The nanobody covered a patch of pseudoazurin, a small copper-binding electron carrier from Alphaproteobacteria, formed by a pair of strands, an adjoining loop and the C-terminal tail. All structures and binding outcomes described here were predicted by computer, and none was measured.

Target sequence: MPNRGEAGVMVFEPAFIEAAPGNTLRFIATDRGHNAQGIEGMLPEGAAAFISRPGDDFELTVTKEGIYGVKCTPHFAMGMVALIQVGAADNLDAALDVKHRGKAAGVFENLFAQVRQ

Starting nanobody: QVQLVESGGGVVQTGDSLMLSCTVSGHISSSYMTGWFRQTPRKQREFVAAITSRGGVTIYGNSVKGRFTVSRDNAKNMVYLRMNSLKPEDTAVYFCAVGRVNNFSPKGADGVLYWGQGTQVTVSS

Here is the predicted structure of the unmutated complex.
């Protein structure tokens, strides 16, 4: 069954988030169909890859400055993505080079417009 | 007009828990975060915690990670701060705050658009 009330509601609303180095973000699973996954090529140099289990809350301590691209794995094509800027966006060019399909491409276009340089 | 009213402050002992509440009235854009700052006489206001409008993401400052939890109940227009394992260093005036997602945490107090009146929390040894 499709998710009636939550299919058009992004778990990451707002999907653009700014944080400071050392902050800890917690991604709250509002139902069992959602997770948080770091997008390959959209993480600062030295930052660890991550993928949470669907339905689990997940903590991420952001010590590396840069852009963190995050998706909900099963809902990526529907645009369930987030962008986190931590300090200086040193990996912005690399993050912009990552290609996306479906609605995620348009959502990320909007999110990248919010990045501060 | 956005108005923020805090409650739940008081005097507690080291190791105690306390929950602060913030009643949020008025229209807040989905692009805003709601959260908590605290102020001591010797320091600028310190970012404590924040939560997105839908509650899907929470953010914590390093000094409170693992001890404090921010949450919200949108049906009641409330944002909460559960403070566990309180220390004398947590003594401060706690302010509910609203700011835009692209300014709130990194700019500290300078990113805040709306402030509550503050509620005093005092943690005795």

Residues are numbered sequentially along each chain, without an antibody numbering scheme. At the start, the binder's CDR2 loop and the framework following it paired backbone to backbone with target Thr24, Arg26 and Ile28. CDR1 touched target Glu13, while CDR3 lay across Phe16 and Glu18 and reached Arg116. Each candidate was made from, and compared with, the best design so far, called the reference.

## Candidate 1: positions 101 and 102

With leucine in place of Val101 and glycine in place of Asn102, predicted binding trailed the reference by far. Both original CDR3 residues had rested against target Phe16, and the variant could not be docked reliably. Crowding by leucine or added flexibility from glycine may have been responsible. Neither swap was kept.

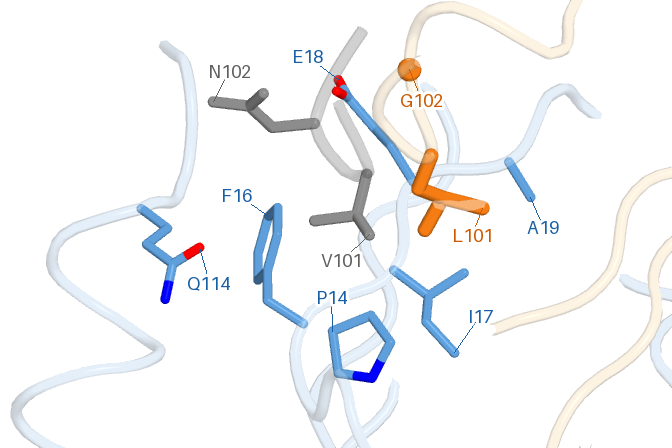
Leucine and glycine (new side chains orange) in place of Val101 and Asn102 (old ones gray), laid onto the earlier pose near target Pro14, Phe16 and Glu18 (blue). Here and below, any dashes link polar atoms that lie close in one sampled model; only those that persist from model to model count as bonds in the text.

## Candidate 2: positions 101 and 107

Alanine in place of Val101 and tyrosine in place of Lys107 were flagged for a predicted gain in affinity. Alanine kept valine's contact with target Pro14 and its backbone hydrogen bond to Glu18, and traded Phe16 for Ile17. Tyrosine only grazed the target, but the swap removed a positive charge near target Arg116, plausibly easing repulsion. The pair became part of the reference.

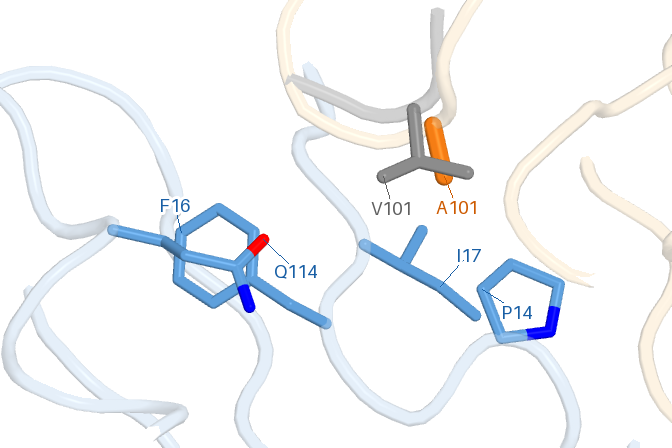
Alanine in place of Val101, with target Pro14, Phe16 and Ile17.

## Candidate 3: positions 102 and 107

Arginine in place of Asn102, together with proline in place of Tyr107, was predicted to benefit binding. Arginine still met target Phe16, now lay against Arg116, and hydrogen-bonded to the backbone of Gln114. Its length probably suited the reach to the tail. Proline made no lasting contact, though it may have helped shape CDR3. Both swaps were carried forward.

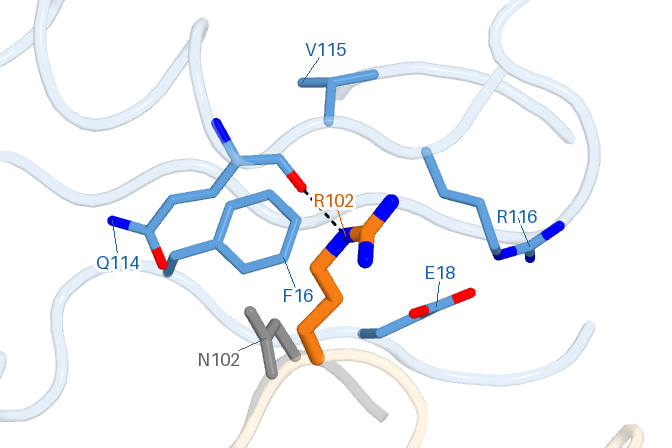
Arginine in place of Asn102, with target Phe16, Gln114 and Arg116.

## Candidate 4: positions 55 and 106

Set against the reference, methionine in place of Gly55 and tryptophan in place of Pro106 came out far worse in the prediction. The original residues had hardly met the target. Methionine now reached from CDR2 to target Val11, Phe12 and His34, and tryptophan spread from CDR3 over Glu18, Ala20 and Arg116. The added contact did not explain the loss, although fitting such bulk may have strained the loops.

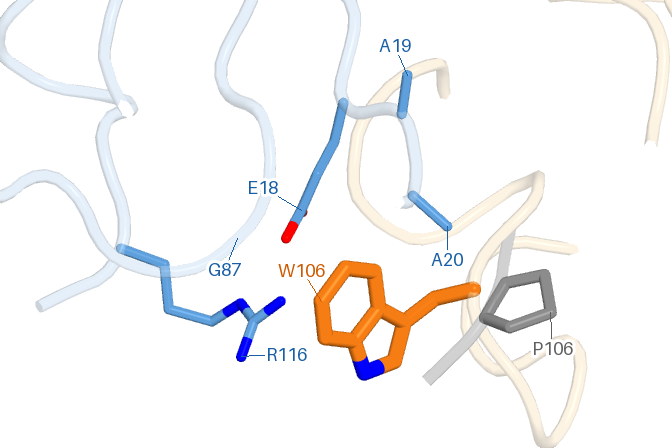
Tryptophan in place of Pro106, with target Glu18, Ala20 and Arg116.

## Candidate 5: positions 59 and 105

For alanine in place of both Ile59 and Ser105, the computed binding outcome was a large loss. Isoleucine had sat against target Asn23 and Leu25, a surface alanine scarcely reached. The second swap removed the hydroxyl that had bonded to the backbone of target Glu18. Either the missing packing or the missing bond could have mattered, and both swaps were dropped.

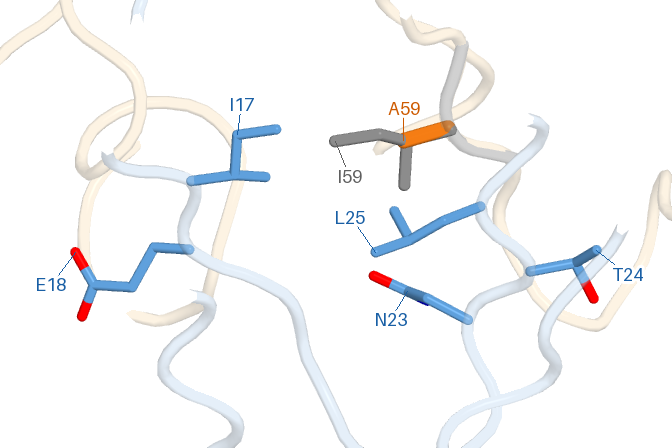
Alanine in place of Ile59, with target Asn23, Thr24 and Leu25.

## Candidate 6: positions 30 and 57

With glycine in place of both Ser30 and Val57, modelled binding fell far short of the reference. CDR1 lost serine's hydrogen bond to target Glu13, and CDR2 lost valine's hold on target Ile17 and Phe27. Uncovering that hydrophobic patch was a plausible cause, though the swaps were not tested separately.

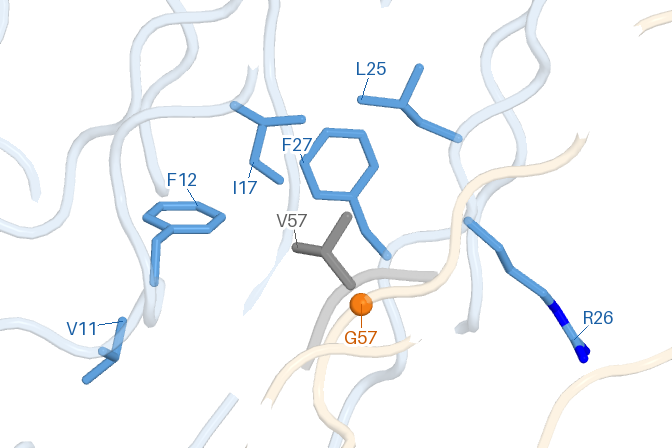
Glycine in place of Val57, with target Ile17, Leu25 and Phe27.

## Candidate 7: positions 31 and 32

Asparagine in place of Ser31 and phenylalanine in place of Tyr32 registered as making little difference to predicted affinity. Both CDR1 positions only brushed target Pro14, before and after, so these modest changes probably had little to disturb. The reference stayed as it was.

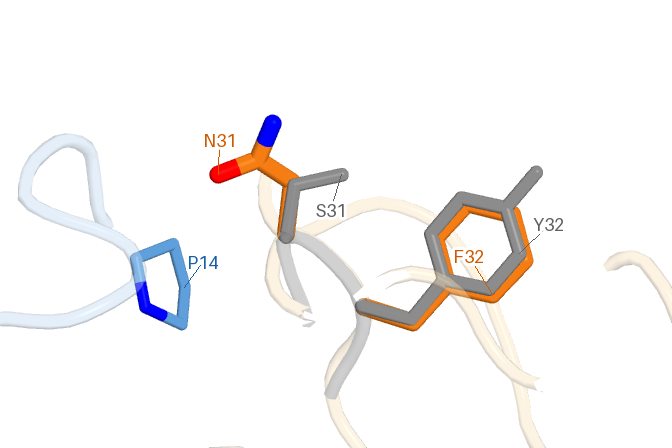
Asparagine and phenylalanine in place of Ser31 and Tyr32, with target Pro14.

## Candidate 8: positions 57 and 103

Isoleucine in place of Val57 and glycine in place of Asn103 were together neutral for predicted binding. Isoleucine stayed on target Phe27, while binder Met33 took up Ile17. Glycine preserved the backbone bond to target Glu18 but lost the bond to Arg116, which instead formed a salt bridge with binder Asp110. These exchanges may have balanced out, and the swaps were not adopted.

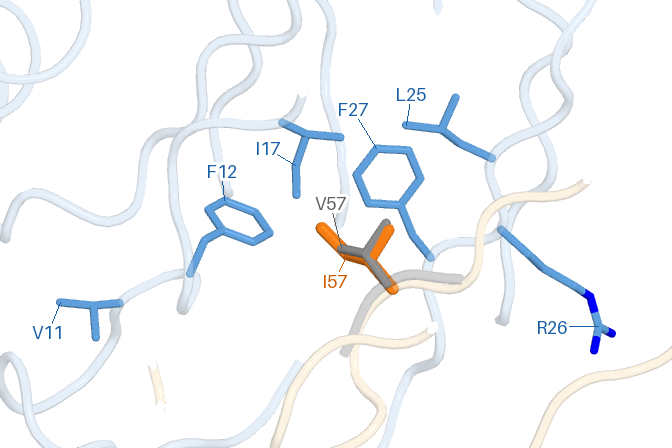
Isoleucine in place of Val57, with target Ile17, Leu25 and Phe27.

## Candidate 9: positions 56 and 59

Compared with the reference, leucine in place of Gly56 and serine in place of Ile59 were predicted to bind far worse. Leucine retained the backbone bond to target Ile28 and added contact with Phe12 and Thr30. Serine gave up the packing on target Asn23 and Leu25, as alanine had, which suggested that position 59 needed a sizeable nonpolar side chain. Binder Arg102 also lost hold of target Phe16 and Gln114.

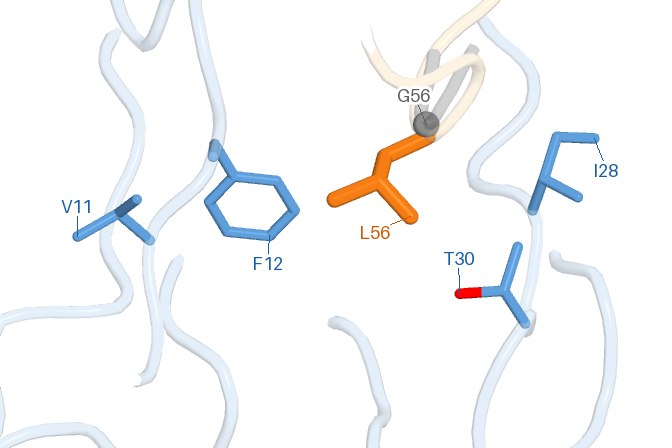
Leucine in place of Gly56, with target Phe12, Ile28 and Thr30.

## Candidate 10: positions 32 and 58

The predicted outcome of leucine in place of Tyr32 and tyrosine in place of Thr58 was a heavy loss of binding. The new tyrosine kept the backbone bond to target Arg26 and leaned on Ile28. Leucine had no stable contact, and its binder neighbour Met33 came away from target Pro14. These small shifts left the size of the loss unexplained.

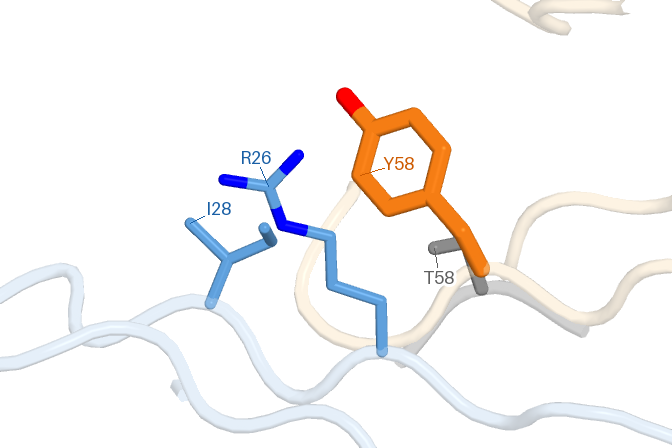
Tyrosine in place of Thr58, with target Arg26 and Ile28.

## Candidate 11: positions 31 and 106

With glycine in place of Ser31 and lysine in place of Pro106, expected binding trailed the reference. Position 31 remained at the fringe. Where proline had skimmed target Ala20, lysine formed a salt bridge with Glu18 but also approached Arg116. Repulsion there, or the loss of proline's rigidity, may have outweighed the bridge.

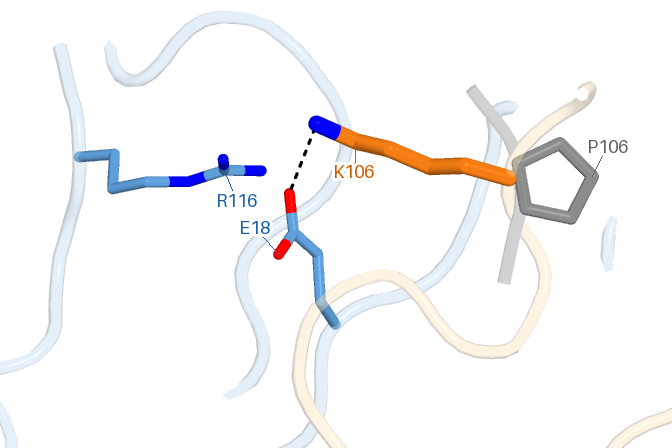
Lysine in place of Pro106, with target Glu18 and Arg116.

## Candidate 12: positions 53 and 57

Isoleucine in place of Ser53 and asparagine in place of Val57 were flagged for a large predicted loss of affinity. No reliable binding pose emerged, leaving only the old contacts as a guide. Isoleucine lacked the hydroxyl that serine had offered the backbone of target Glu13, and polar asparagine was probably a poor partner for Ile17 and Phe27.

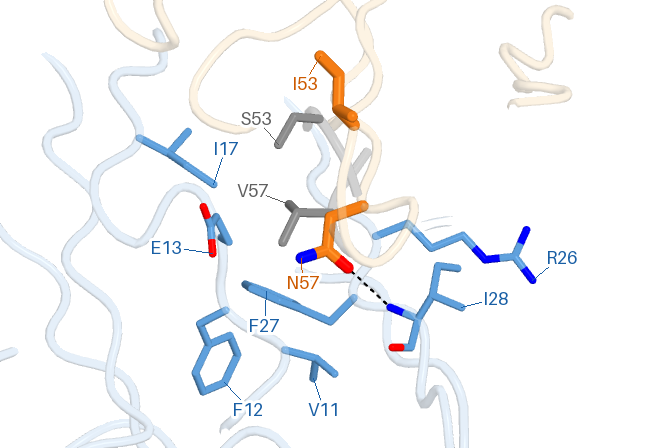
Asparagine and isoleucine in place of Val57 and Ser53, with target Glu13, Ile17 and Phe27.

## Candidate 13: positions 56 and 102

Proline in place of Gly56 and tyrosine in place of Arg102 were strongly detrimental to modelled binding. Proline kept the backbone bond to target Ile28 and pressed against Met10 and Phe12. Tyrosine met target Glu18 and Arg116 but gave up arginine's contacts with Phe16 and Gln114. That shift, or proline's constraint on the CDR2 backbone, could have caused the decline.

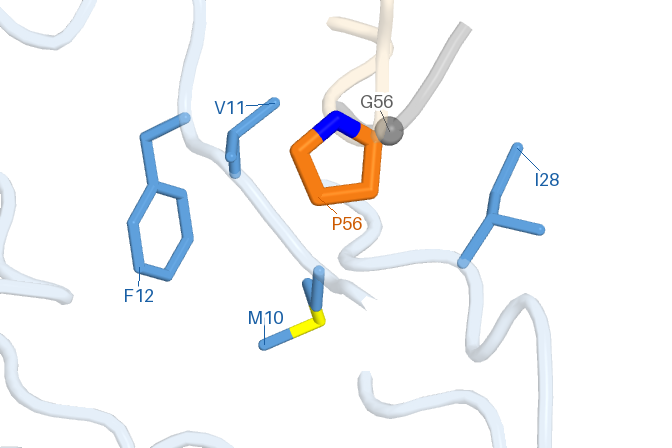
Proline in place of Gly56, with target Met10, Phe12 and Ile28.

## Candidate 14: positions 30 and 32

Valine in place of Ser30 and aspartate in place of Tyr32 were computed to be about equivalent to the reference. Aspartate settled against target Pro14, while valine made no lasting contact. Binder positions 30 and 53 both lost their hydrogen bonds to target Glu13, suggesting that those bonds were dispensable or replaceable. The reference was retained.

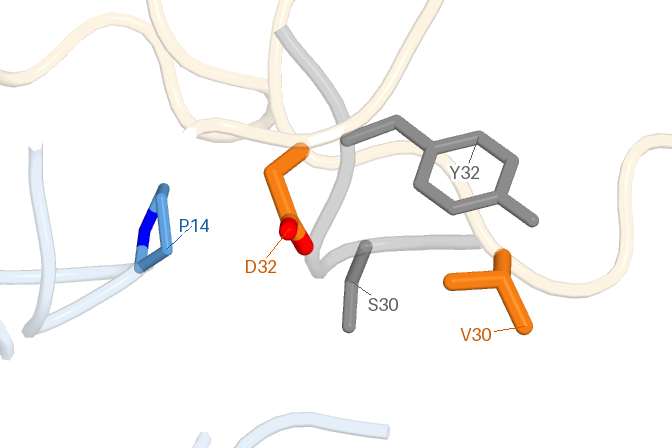
Valine and aspartate in place of Ser30 and Tyr32 near target Pro14, with the old binder laid onto the new pose.

## Candidate 15: positions 53 and 55

For tryptophan in place of Ser53 and tyrosine in place of Gly55, the predicted result was a steep loss of binding. Serine had bonded to the backbone of target Glu13, and glycine had lain just within reach of Ile28. The variant could not be placed with confidence, perhaps because this stretch of CDR2 had no room for two aromatic side chains.

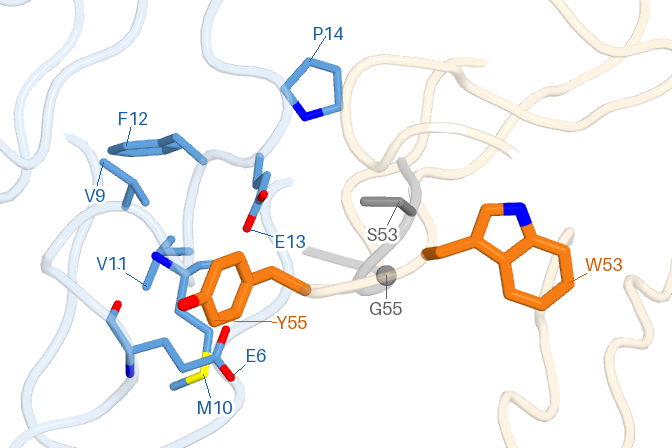
Tyrosine and tryptophan in place of Gly55 and Ser53, laid onto the earlier pose near target Met10, Phe12 and Glu13.

## Candidate 16: positions 54 and 56

With threonine in place of Arg54 and alanine in place of Gly56, predicted binding resembled that of the reference. Arginine's salt bridge to target Glu13 and its contact with Met10 disappeared. Threonine bonded to the backbone of target Val11, and alanine touched that residue while staying paired with Ile28. The new contacts may have compensated, but the swaps were not carried forward.

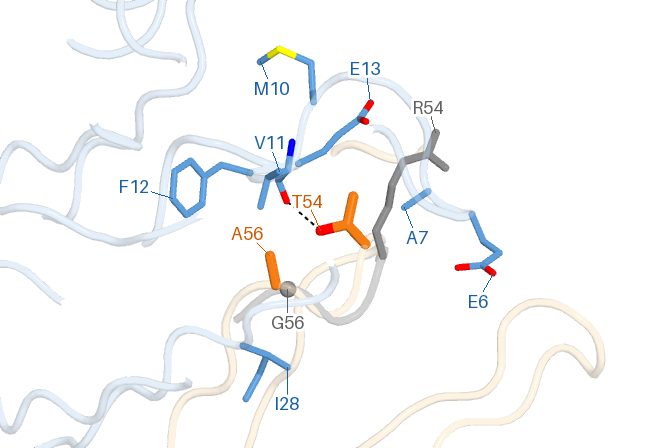
Threonine and alanine in place of Arg54 and Gly56, with target Val11, Glu13 and Ile28.

## Candidate 17: positions 32 and 54

Isoleucine in place of Tyr32 and methionine in place of Arg54 were marked by a sharp drop in predicted affinity. Position 32 still only grazed target Pro14. Methionine lay against target Glu13 without arginine's salt bridge and, unlike threonine, supplied no substitute hydrogen bond. That difference may have mattered, although isoleucine could also have contributed.

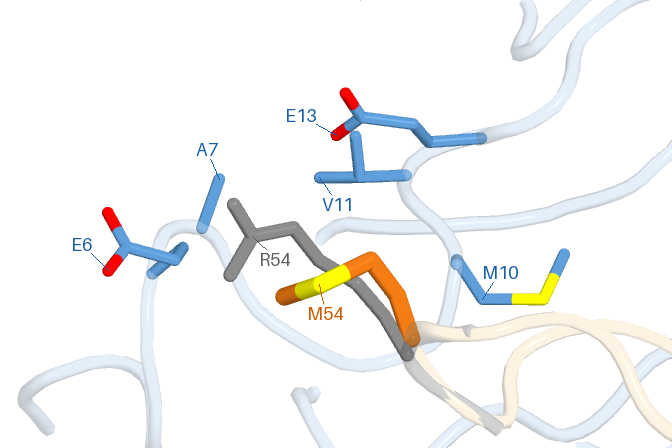
Methionine in place of Arg54, with target Met10, Val11 and Glu13.

## The resulting design

Candidate 3 was the best overall, with a confidently modelled interface and far better predicted binding than the starting nanobody. It carried alanine in place of Val101, arginine in place of Asn102 and proline in place of Lys107, all in CDR3.

Final nanobody: QVQLVESGGGVVQTGDSLMLSCTVSGHISSSYMTGWFRQTPRKQREFVAAITSRGGVTIYGNSVKGRFTVSRDNAKNMVYLRMNSLKPEDTAVYFCAVGRARNFSPPGADGVLYWGQGTQVTVSS

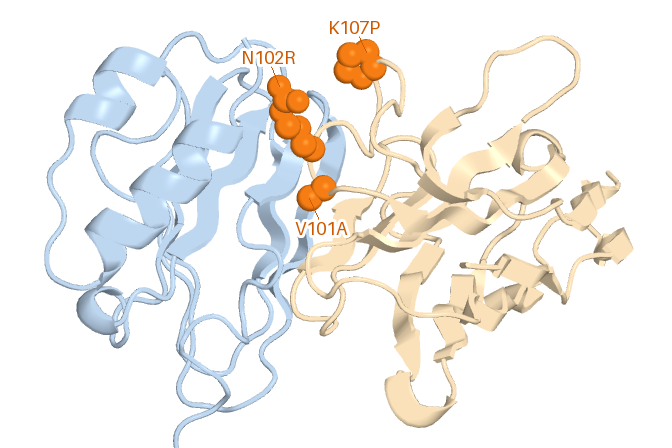
The whole final complex, with the target pale blue, the binder pale orange and side chains that differ from the start as orange spheres.

## What the predictions favored

The predictions favored a binder whose backbone at positions 56, 58 and 60 paired with the target strand from Thr24 to Ile28. Beside those bonds they favored branched hydrophobic side chains: valine or isoleucine at 57 over target Phe27, and isoleucine at 59 against Leu25. Binder positions 53, 55 and 56 fared best small, and position 54 with a polar side chain able to bond to the target loop. CDR1 tolerated several swaps, although both candidates with leucine or isoleucine at 32 fared badly.

In CDR3, the favored combination was a small residue at 101 against target Pro14, arginine at 102 spanning Phe16 and the tail, serine at 105 bonding to the Glu18 backbone, and uncharged prolines at 106 and 107. Because every candidate carried two swaps, these single-position preferences remained inferences. The predictions argued against lysine at 106 or 107 near target Arg116, against small or polar residues at 57 and 59, and against adding bulk to the CDR2 turn, even where it created more contact.